Designing a nanobody against KhpA

How can a binder hold a protein surface where acidic, basic and greasy side chains lie side by side? On the RNA-binding protein KhpA from Actinomycetota, the site in question centres on beta strands and takes in nearby loops and part of a helix. Covering a charged or polar group costs it its water, so a binder generally has to offer it a partner in return.

Target sequence: MSDLAPRAHAVLAHLCTSIVDHPDEVSIETVVDGDKAVRFDVSVHNEDMGRVIGRRGRVASAIRTVVNAAGSTEGVSCKVEFID

Starting nanobody: QVQLVESGGSLVQPGGSLRLSCAASGRGSNVSATGWFRQAPGKEREFVAAIRRIRGSTNYADSAKGRFTLSRDNTKNTVYLQMNSLKPDDTAVYYCAAAREVYRDSFSYLYAYWGQGTQVTVSS

The predicted pose of the binder on its target:
């Protein structure tokens, strides 16, 4: 049963739903992108995209850092893509 | 744990239409793709169709192409299978299934969660 980065997934979900105004519109798709590598594709309500990206991408960068740290504890490289 | 509940199965005449629903429990559930399978009496379970949660890419078995359409409502964690132009050969128990992960180059997902099934009967 494949389940490469469950902690990273949970961290990503928590961060996104805590930041946005429409948490019911937050969706995550886990894409296996290598032996120990995943990419999380994230969709949010269009009014919330600015919140998850932040000025100069600073919020998105912070999310990626925390998610990568969680993935590191699981031995998995994690990328995050915010999908418009 | 993800729980899947199918609904919408019924008896219909040939040429009729049905819409099946697959509702997944809980927000934030780790579901990246949802698929429909069916099993007729005395036959092996066969793939019908699947849809990715965000990218929305669909894949249909040849028997379903042109007649069945998948759609999704991620805010309700629900996937719909619209079945048109139904034939007696479509008679089966239809199962919803969900994969935690998808792959960039494959629609052959590992389906970790399965519903109980809903009966579709197409009979004159």
């Amino acid at each position: 049963m494949s389940d490469l980065a469950p902690r990273a997934h949970a961290v990503l979900a928590h961060l996104c739903t805590s930041i946005v105004d429409h948490p019911d519109e937050v969706s995550i798709e886990t894409v296996v992108d290598g032996d120990k590598a995943v990419r999380f594709d994230v969709s949010v309500h269009n009014e919330d995209m600015g919140r998850v990206i932040g000025r100069r991408g600073r919020v998105a960068s912070a999310i990626r850092t925390v998610v990568n740290a969680a993935g590191s504890t699981e031995g998995v490289s994690c990328k995050v893509e915010f999908i418009d | 744990q993800v729980q899947l509940v199918e609904s919408g199965g019924s008896l219909v005449q040939p040429g009729g239409s049905l819409r099946l629903s697959c509702a997944a429990s809980g927000r934030g559930s780790n579901v990246s793709a949802t698929g429909w399978f069916r099993q007729a009496p005395g036959k092996e379970r066969e793939f019908v169709a699947a849809i990715r949660r965000i990218r929305g890419s669909t894949n249909y078995a040849d028997s379903a192409k042109g007649r069945f359409t998948l759609s999704r409502d991620n805010t309700k964690n629900t996937v719909y299978l619209q079945m048109n132009s139904l034939k007696p050969d479509d008679t089966a128990v239809y199962y919803c299934a969900a994969a935690r992960e998808v792959y960039r180059d494959s629609f052959s997902y590992l389906y970790a969660y399965w519903g109980q099934g809903t009966q579709v009967t197409v009979s004159s």

No experiment lies behind this account: every structure and outcome is a computed prediction. Residues are numbered sequentially along each chain, not by an antibody scheme. The nanobody meets the target mainly through its loops CDR1, CDR2 and CDR3. Each step changes the parent sequence, meaning the best design so far, and is compared with it. Changes always refer to the binder.

Step 1. What does R55G do in CDR2? The binder's R55 forms a salt bridge with target D41 and a backbone hydrogen bond to E29, while lying near the like charge of R39.

Result: The variant ranks far lower, with no reliable pose. Glycine gives up the salt bridge and loosens the backbone, which probably outweighs any relief of repulsion from R39.

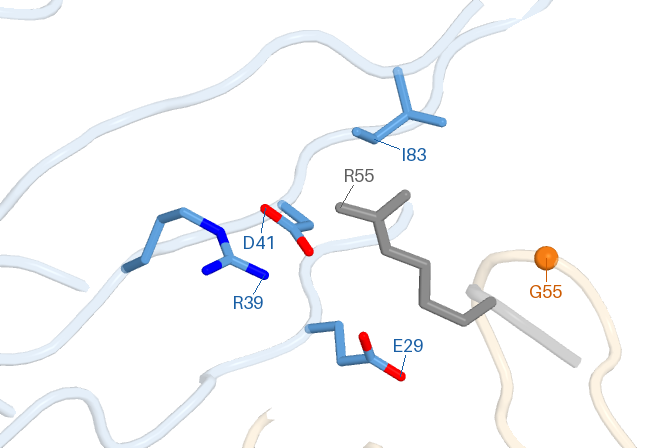
R55G beside target E29, R39, D41 and I83, with the old side chain gray, the new one orange and target residues blue. Here and below, any dashes link polar atoms that lie close in one sampled model; the description keeps to bonds found in a majority of the models.

Step 2. How do E101D and Y103S fare together in CDR3? E101 rests against target S2, T30 and V32 and hydrogen-bonds to S2 and the backbone of D3 and L4. Y103 lies against V32.

Result: The pair badly underperforms in silico, and the binder finds no settled position. Both side chains shrink and may lose their reach, but this step cannot apportion the loss.

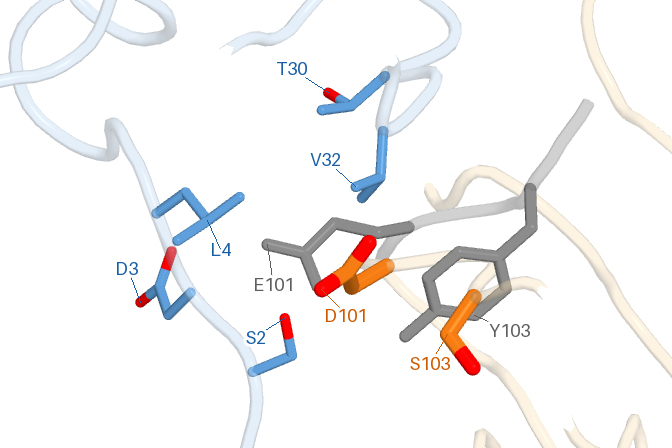
E101D and Y103S laid onto the parent's pose, near target S2, D3, L4, T30 and V32.

Step 3. What about S29V in CDR1, where the serine has no steady contact with the target?

Result: This design ranks higher and becomes the parent sequence. Valine makes no steady contact either, so contacts do not explain the gain. Its branched side chain may favor a useful loop shape.

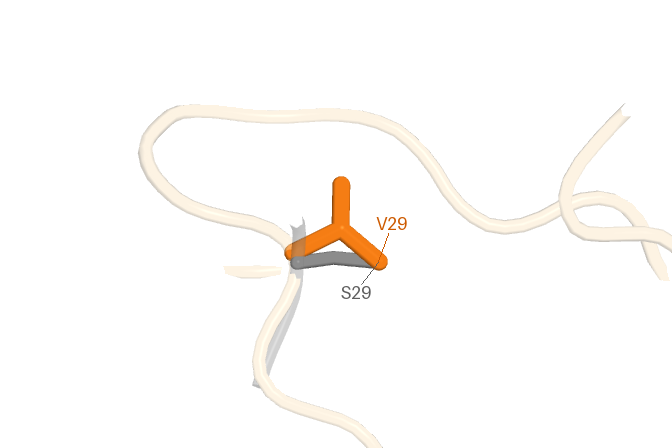
S29V, with no target residue near enough to draw.

Step 4. What happens when I54V accompanies E101D? In CDR2, I54 nestles among target S27, I28, E29, D41, V42, S43 and I83, and its backbone hydrogen-bonds to E29. E101 touches S2, D3, T30 and V32 and bonds to the backbone of D3 and L4.

Result: A much weaker binder is expected, and no dependable pose emerges. Each change removes just one carbon, which could loosen the fit at either position.

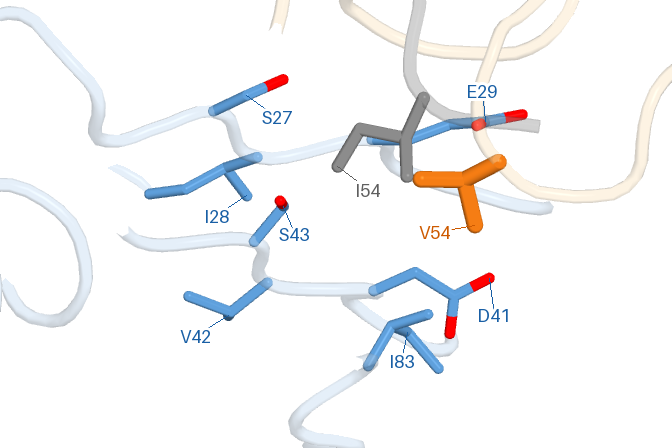
I54V among target S27, I28, E29, D41, V42, S43 and I83.

Step 5. And E101D alone? The glutamate still spans target T30, V32 and the start of the target chain, close to the like charge of D3.

Result: It ranks far lower, again without a trustworthy pose. Aspartate keeps the charge, so reach or geometry seems to matter. This change could account for steps 2 and 4 by itself, leaving Y103S and I54V unjudged.

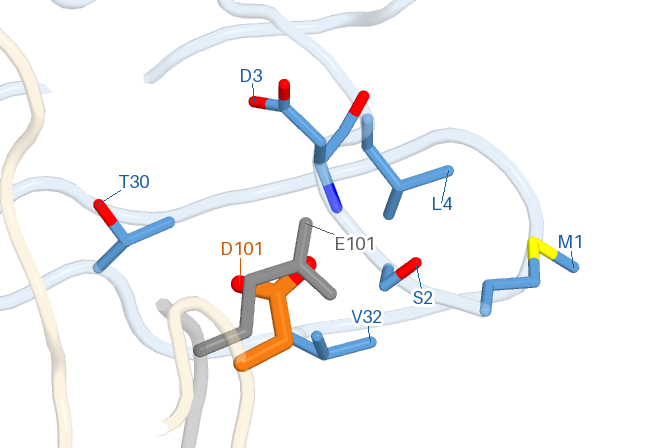
E101D laid onto the parent's pose, near target S2, D3, L4, T30 and V32.

Step 6. How does G28T affect CDR1? The glycine makes no lasting contact with the target.

Result: The variant outperforms the parent sequence in silico and replaces it. T28 also stays clear of the target, but elsewhere the binder's R53 gains a hydrogen bond to target S27, while its N30 loses its hydrogen bond and packing with target H9. Threonine may restrict the loop and shift how the binder sits.

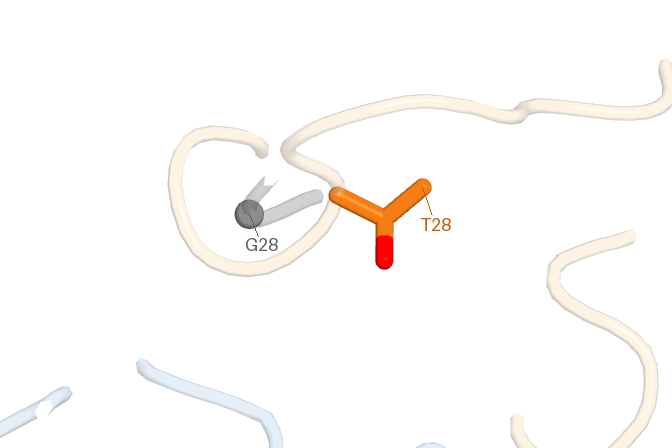
G28T, with the old binder laid onto the new pose and no target residue close enough to draw.

Step 7. What follows from Y103W, which enlarges the aromatic ring lying against target V32?

Result: The design ranks lower. Tryptophan still touches V32, so the contacts offer no clear cause. The bulkier ring adds no new partner and may fit less well than tyrosine.

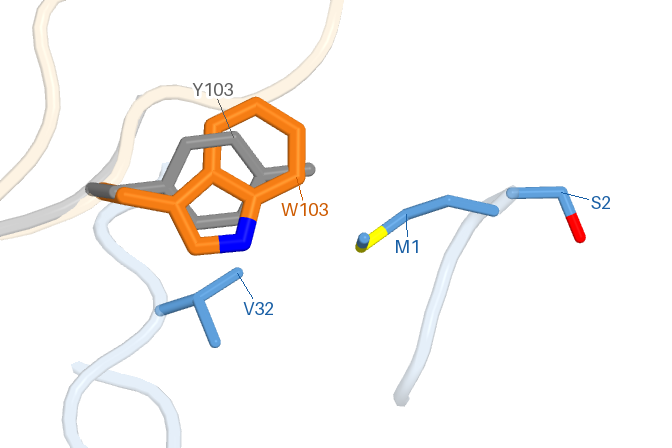
Y103W beside target M1, S2 and V32.

Step 8. How do R55S and Y103F perform as a pair? R55 now forms salt bridges with target D41 and E81, besides touching and hydrogen-bonding to E29. Y103 covers V32.

Result: They underperform by a wide margin in silico, leaving the pose uncertain. Serine cannot form those salt bridges, a plausible cost, but its effect is not separated from that of Y103F.

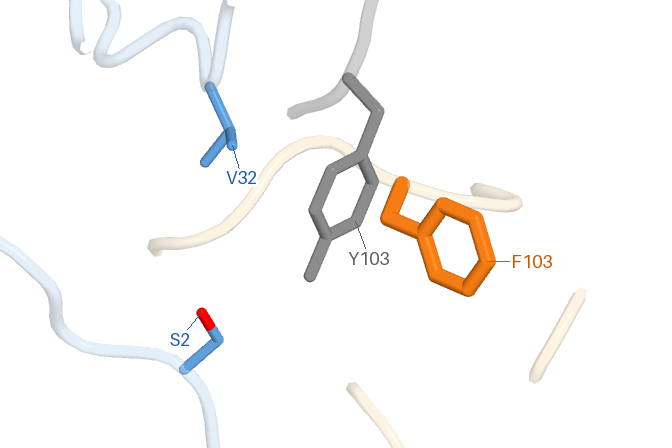
Y103F laid onto the parent's pose, near target S2 and V32.

Step 9. What does Y103F do by itself, removing only the hydroxyl from the ring on target V32?

Result: The variant is expected to be a far weaker binder, with no convincing pose. The hydroxyl appears to matter, although it shows no steady hydrogen bond to the target; it might support the loop's shape. Step 8 therefore says little about R55S.

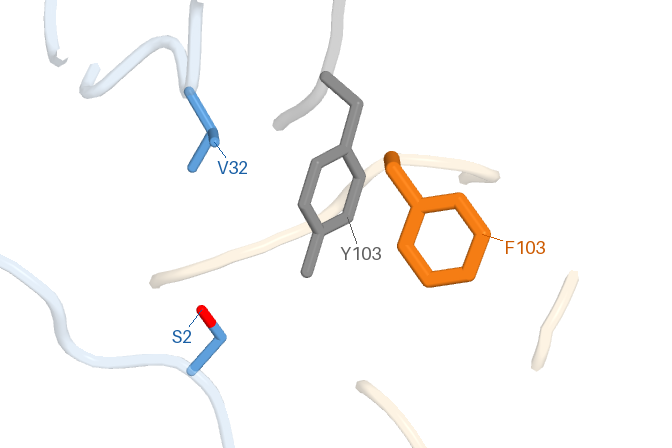
Y103F alone, laid onto the parent's pose near target S2 and V32.

Step 10. What if I54R and Y103D introduce charges? I54 fits against target S27, I28, E29, V42, S43 and I83, and Y103 against V32.

Result: This variant ranks far lower and cannot be placed reliably. Both charges replace side chains that pack against the target, and either could be costly to shield from water.

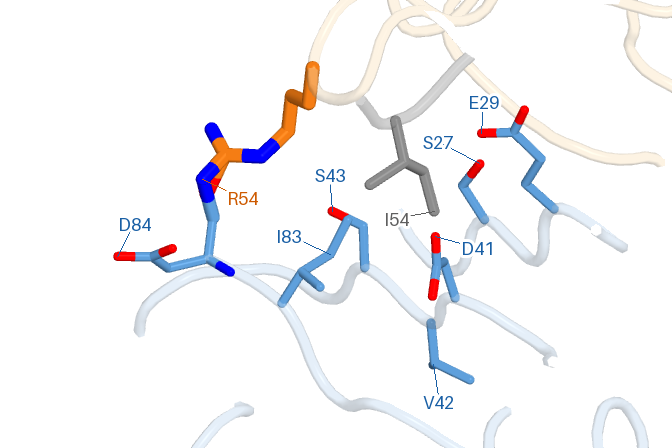
I54R near target S27, E29, D41, V42, S43 and I83.

Step 11. What is the effect of R53G in CDR2? The arginine leans on target S27 and hydrogen-bonds to it.

Result: In silico, the design greatly underperforms, and its placement is unresolved. Losing the S27 contact may be the cause, as may extra flexibility next to the binder's I54 and R55.

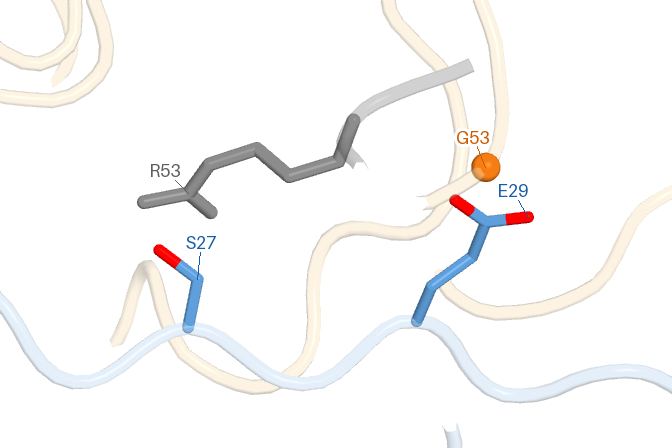
R53G laid onto the parent's pose, near target S27 and E29.

Step 12. How does R55Y compare? It puts a neutral ring in place of the arginine that touches target E29 and pairs with D41 and E81.

Result: It ranks far below the parent sequence. Tyrosine lies against E29 and D41 and hydrogen-bonds to D41, but the salt bridges and the backbone bond to E29 are gone. A neutral hydrogen bond seems a poor substitute among these acids.

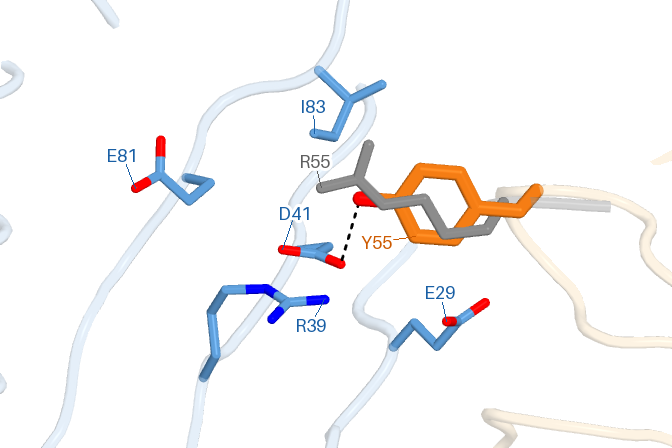
R55Y beside target E29, R39, D41, E81 and I83.

Step 13. What comes of S32T in CDR1? The serine sits against target E29 and hydrogen-bonds to the backbone of T30.

Result: Much weaker binding is predicted, and no firm pose is found. Threonine keeps a hydroxyl, but its added methyl may crowd the strand or turn that hydroxyl away.

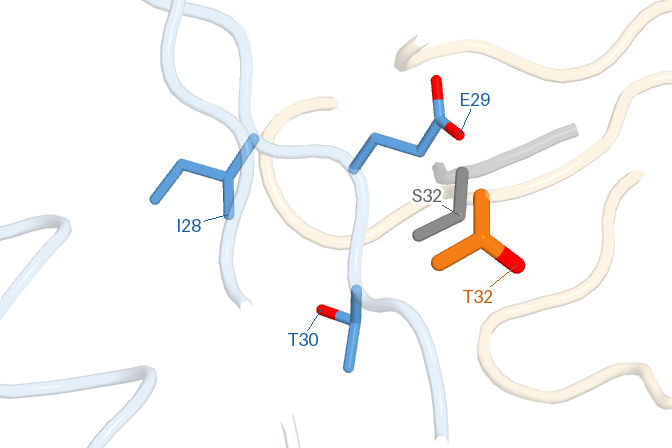
S32T laid onto the parent's pose, near target I28, E29 and T30.

Step 14. What do R55K and R104H do together? R55 pairs with target D41 and E81, while R104 in CDR3 forms a salt bridge with D33.

Result: The combination ranks far lower. K55 keeps only the backbone bond to E29, and H104 merely grazes V31 and V32. Lysine lacks arginine's broad charged tip and histidine is short and mostly neutral, which may explain the missing salt bridges. Either loss could drive the outcome.

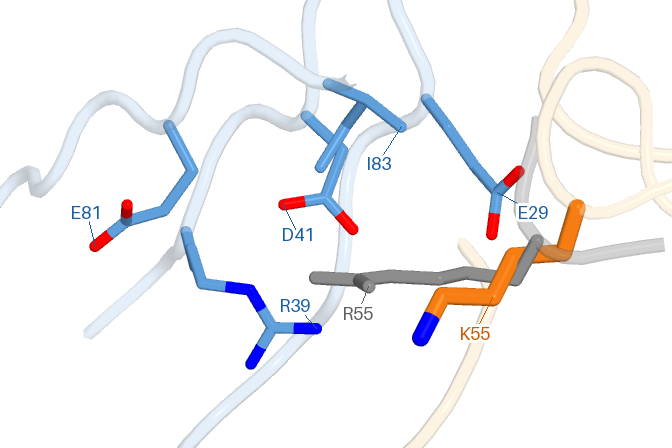
R55K beside target E29, R39, D41, E81 and I83.

Step 15. What does reversing a charge with E101K do? The glutamate touches target S2, T30 and V32 and sits near the acidic D3.

Result: The variant underperforms heavily in silico, with no credible pose. Lysine might have paired with D3, but together with E101D this suggests that the position needs both glutamate's length and its hydrogen-bond-accepting tip.

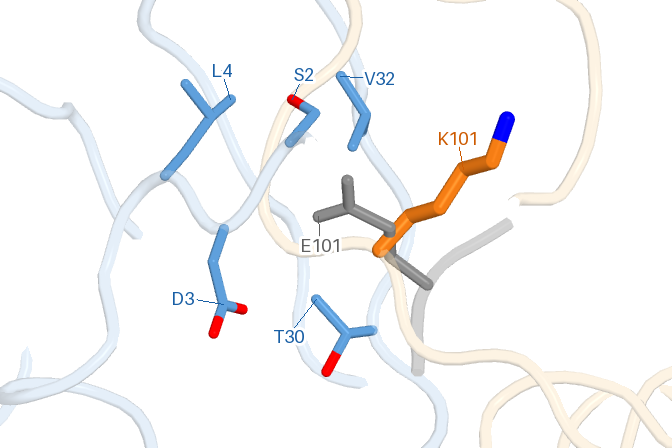
E101K laid onto the parent's pose, near target S2, D3, L4, T30 and V32.

Step 16. How do V29T and R52T fare? The binder's V29 now has a backbone hydrogen bond to target H9. R52, in CDR2, lies against target E29 and forms a salt bridge with it, close to the like charge of R39.

Result: This design is expected to be a stronger binder and becomes the parent sequence. T29 keeps the H9 bond and adds packing against target V26 and I28. T52 hardly reaches E29, shedding both the salt bridge and the close approach to R39. Added packing or reduced repulsion could explain the gain; neither change is tested alone.

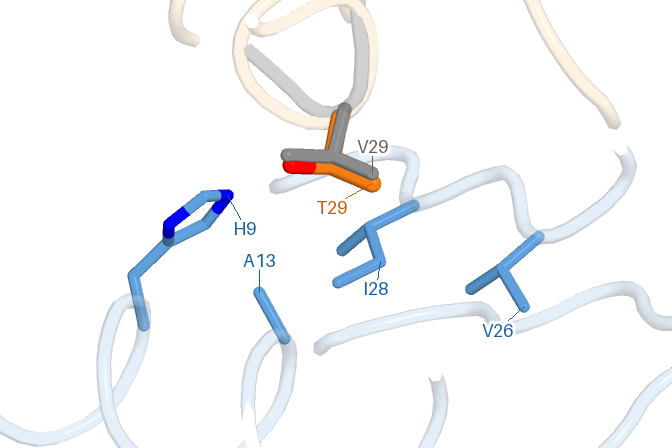
V29T near target H9, A13, V26 and I28.

Step 17. What happens with Y103E, which exchanges the ring on target V32 for an acid?

Result: The design ranks far lower and has no well-defined pose. A carboxylate probably covers valine poorly, and polarity alone does not seem to replace tyrosine.

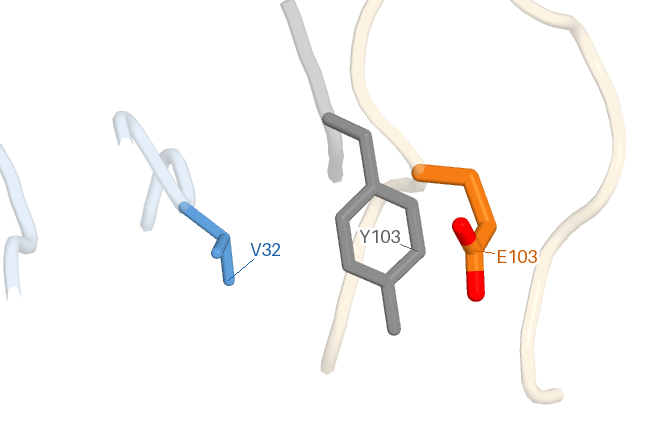
Y103E laid onto the parent's pose, near target V32.

The best design overall comes from step 16. It carries G28T, S29T (by way of valine) and R52T, ranks far higher than the start, and has a confidently predicted interface.

Final nanobody: QVQLVESGGSLVQPGGSLRLSCAASGRTTNVSATGWFRQAPGKEREFVAAITRIRGSTNYADSAKGRFTLSRDNTKNTVYLQMNSLKPDDTAVYYCAAAREVYRDSFSYLYAYWGQGTQVTVSS

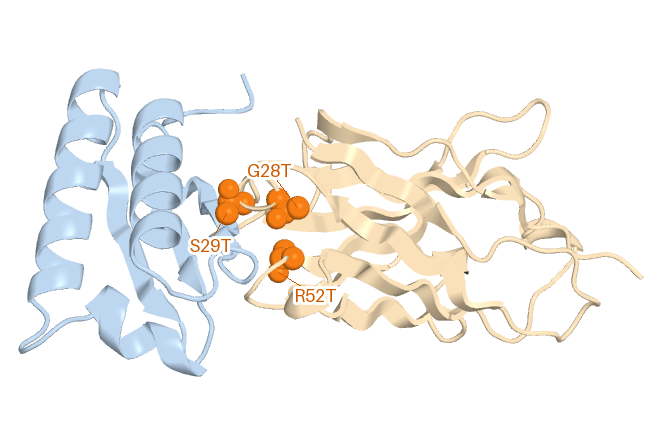
The final complex, with the target pale blue, the binder pale orange and side chains that differ from the start as orange spheres.

What does this target want from a binder? The predictions favor a close fit along its strand from S27 to D33. The binder's V102 pairs backbone to backbone with target T30 and V32, and I54 fills a broad patch between the strands, though neither position is tested alone. Around them, the predictions favor a small serine at binder position 32 for the T30 backbone, arginine at 53 for S27, arginine at 55 for D41, glutamate at 101 near the target's N-terminus, and tyrosine at 103 over V32. R104 supplies a modelled salt bridge to D33.

The room for improvement appears to lie at the margins, with beta-branched residues at binder positions 28 and 29 and, in combination with T29, threonine at 52. The predictions argue against glycine at 53 or 55, swapping the charge at 101 or adding one at 103, and assuming that similar side chains are interchangeable: E101D, Y103F and S32T each rank far lower.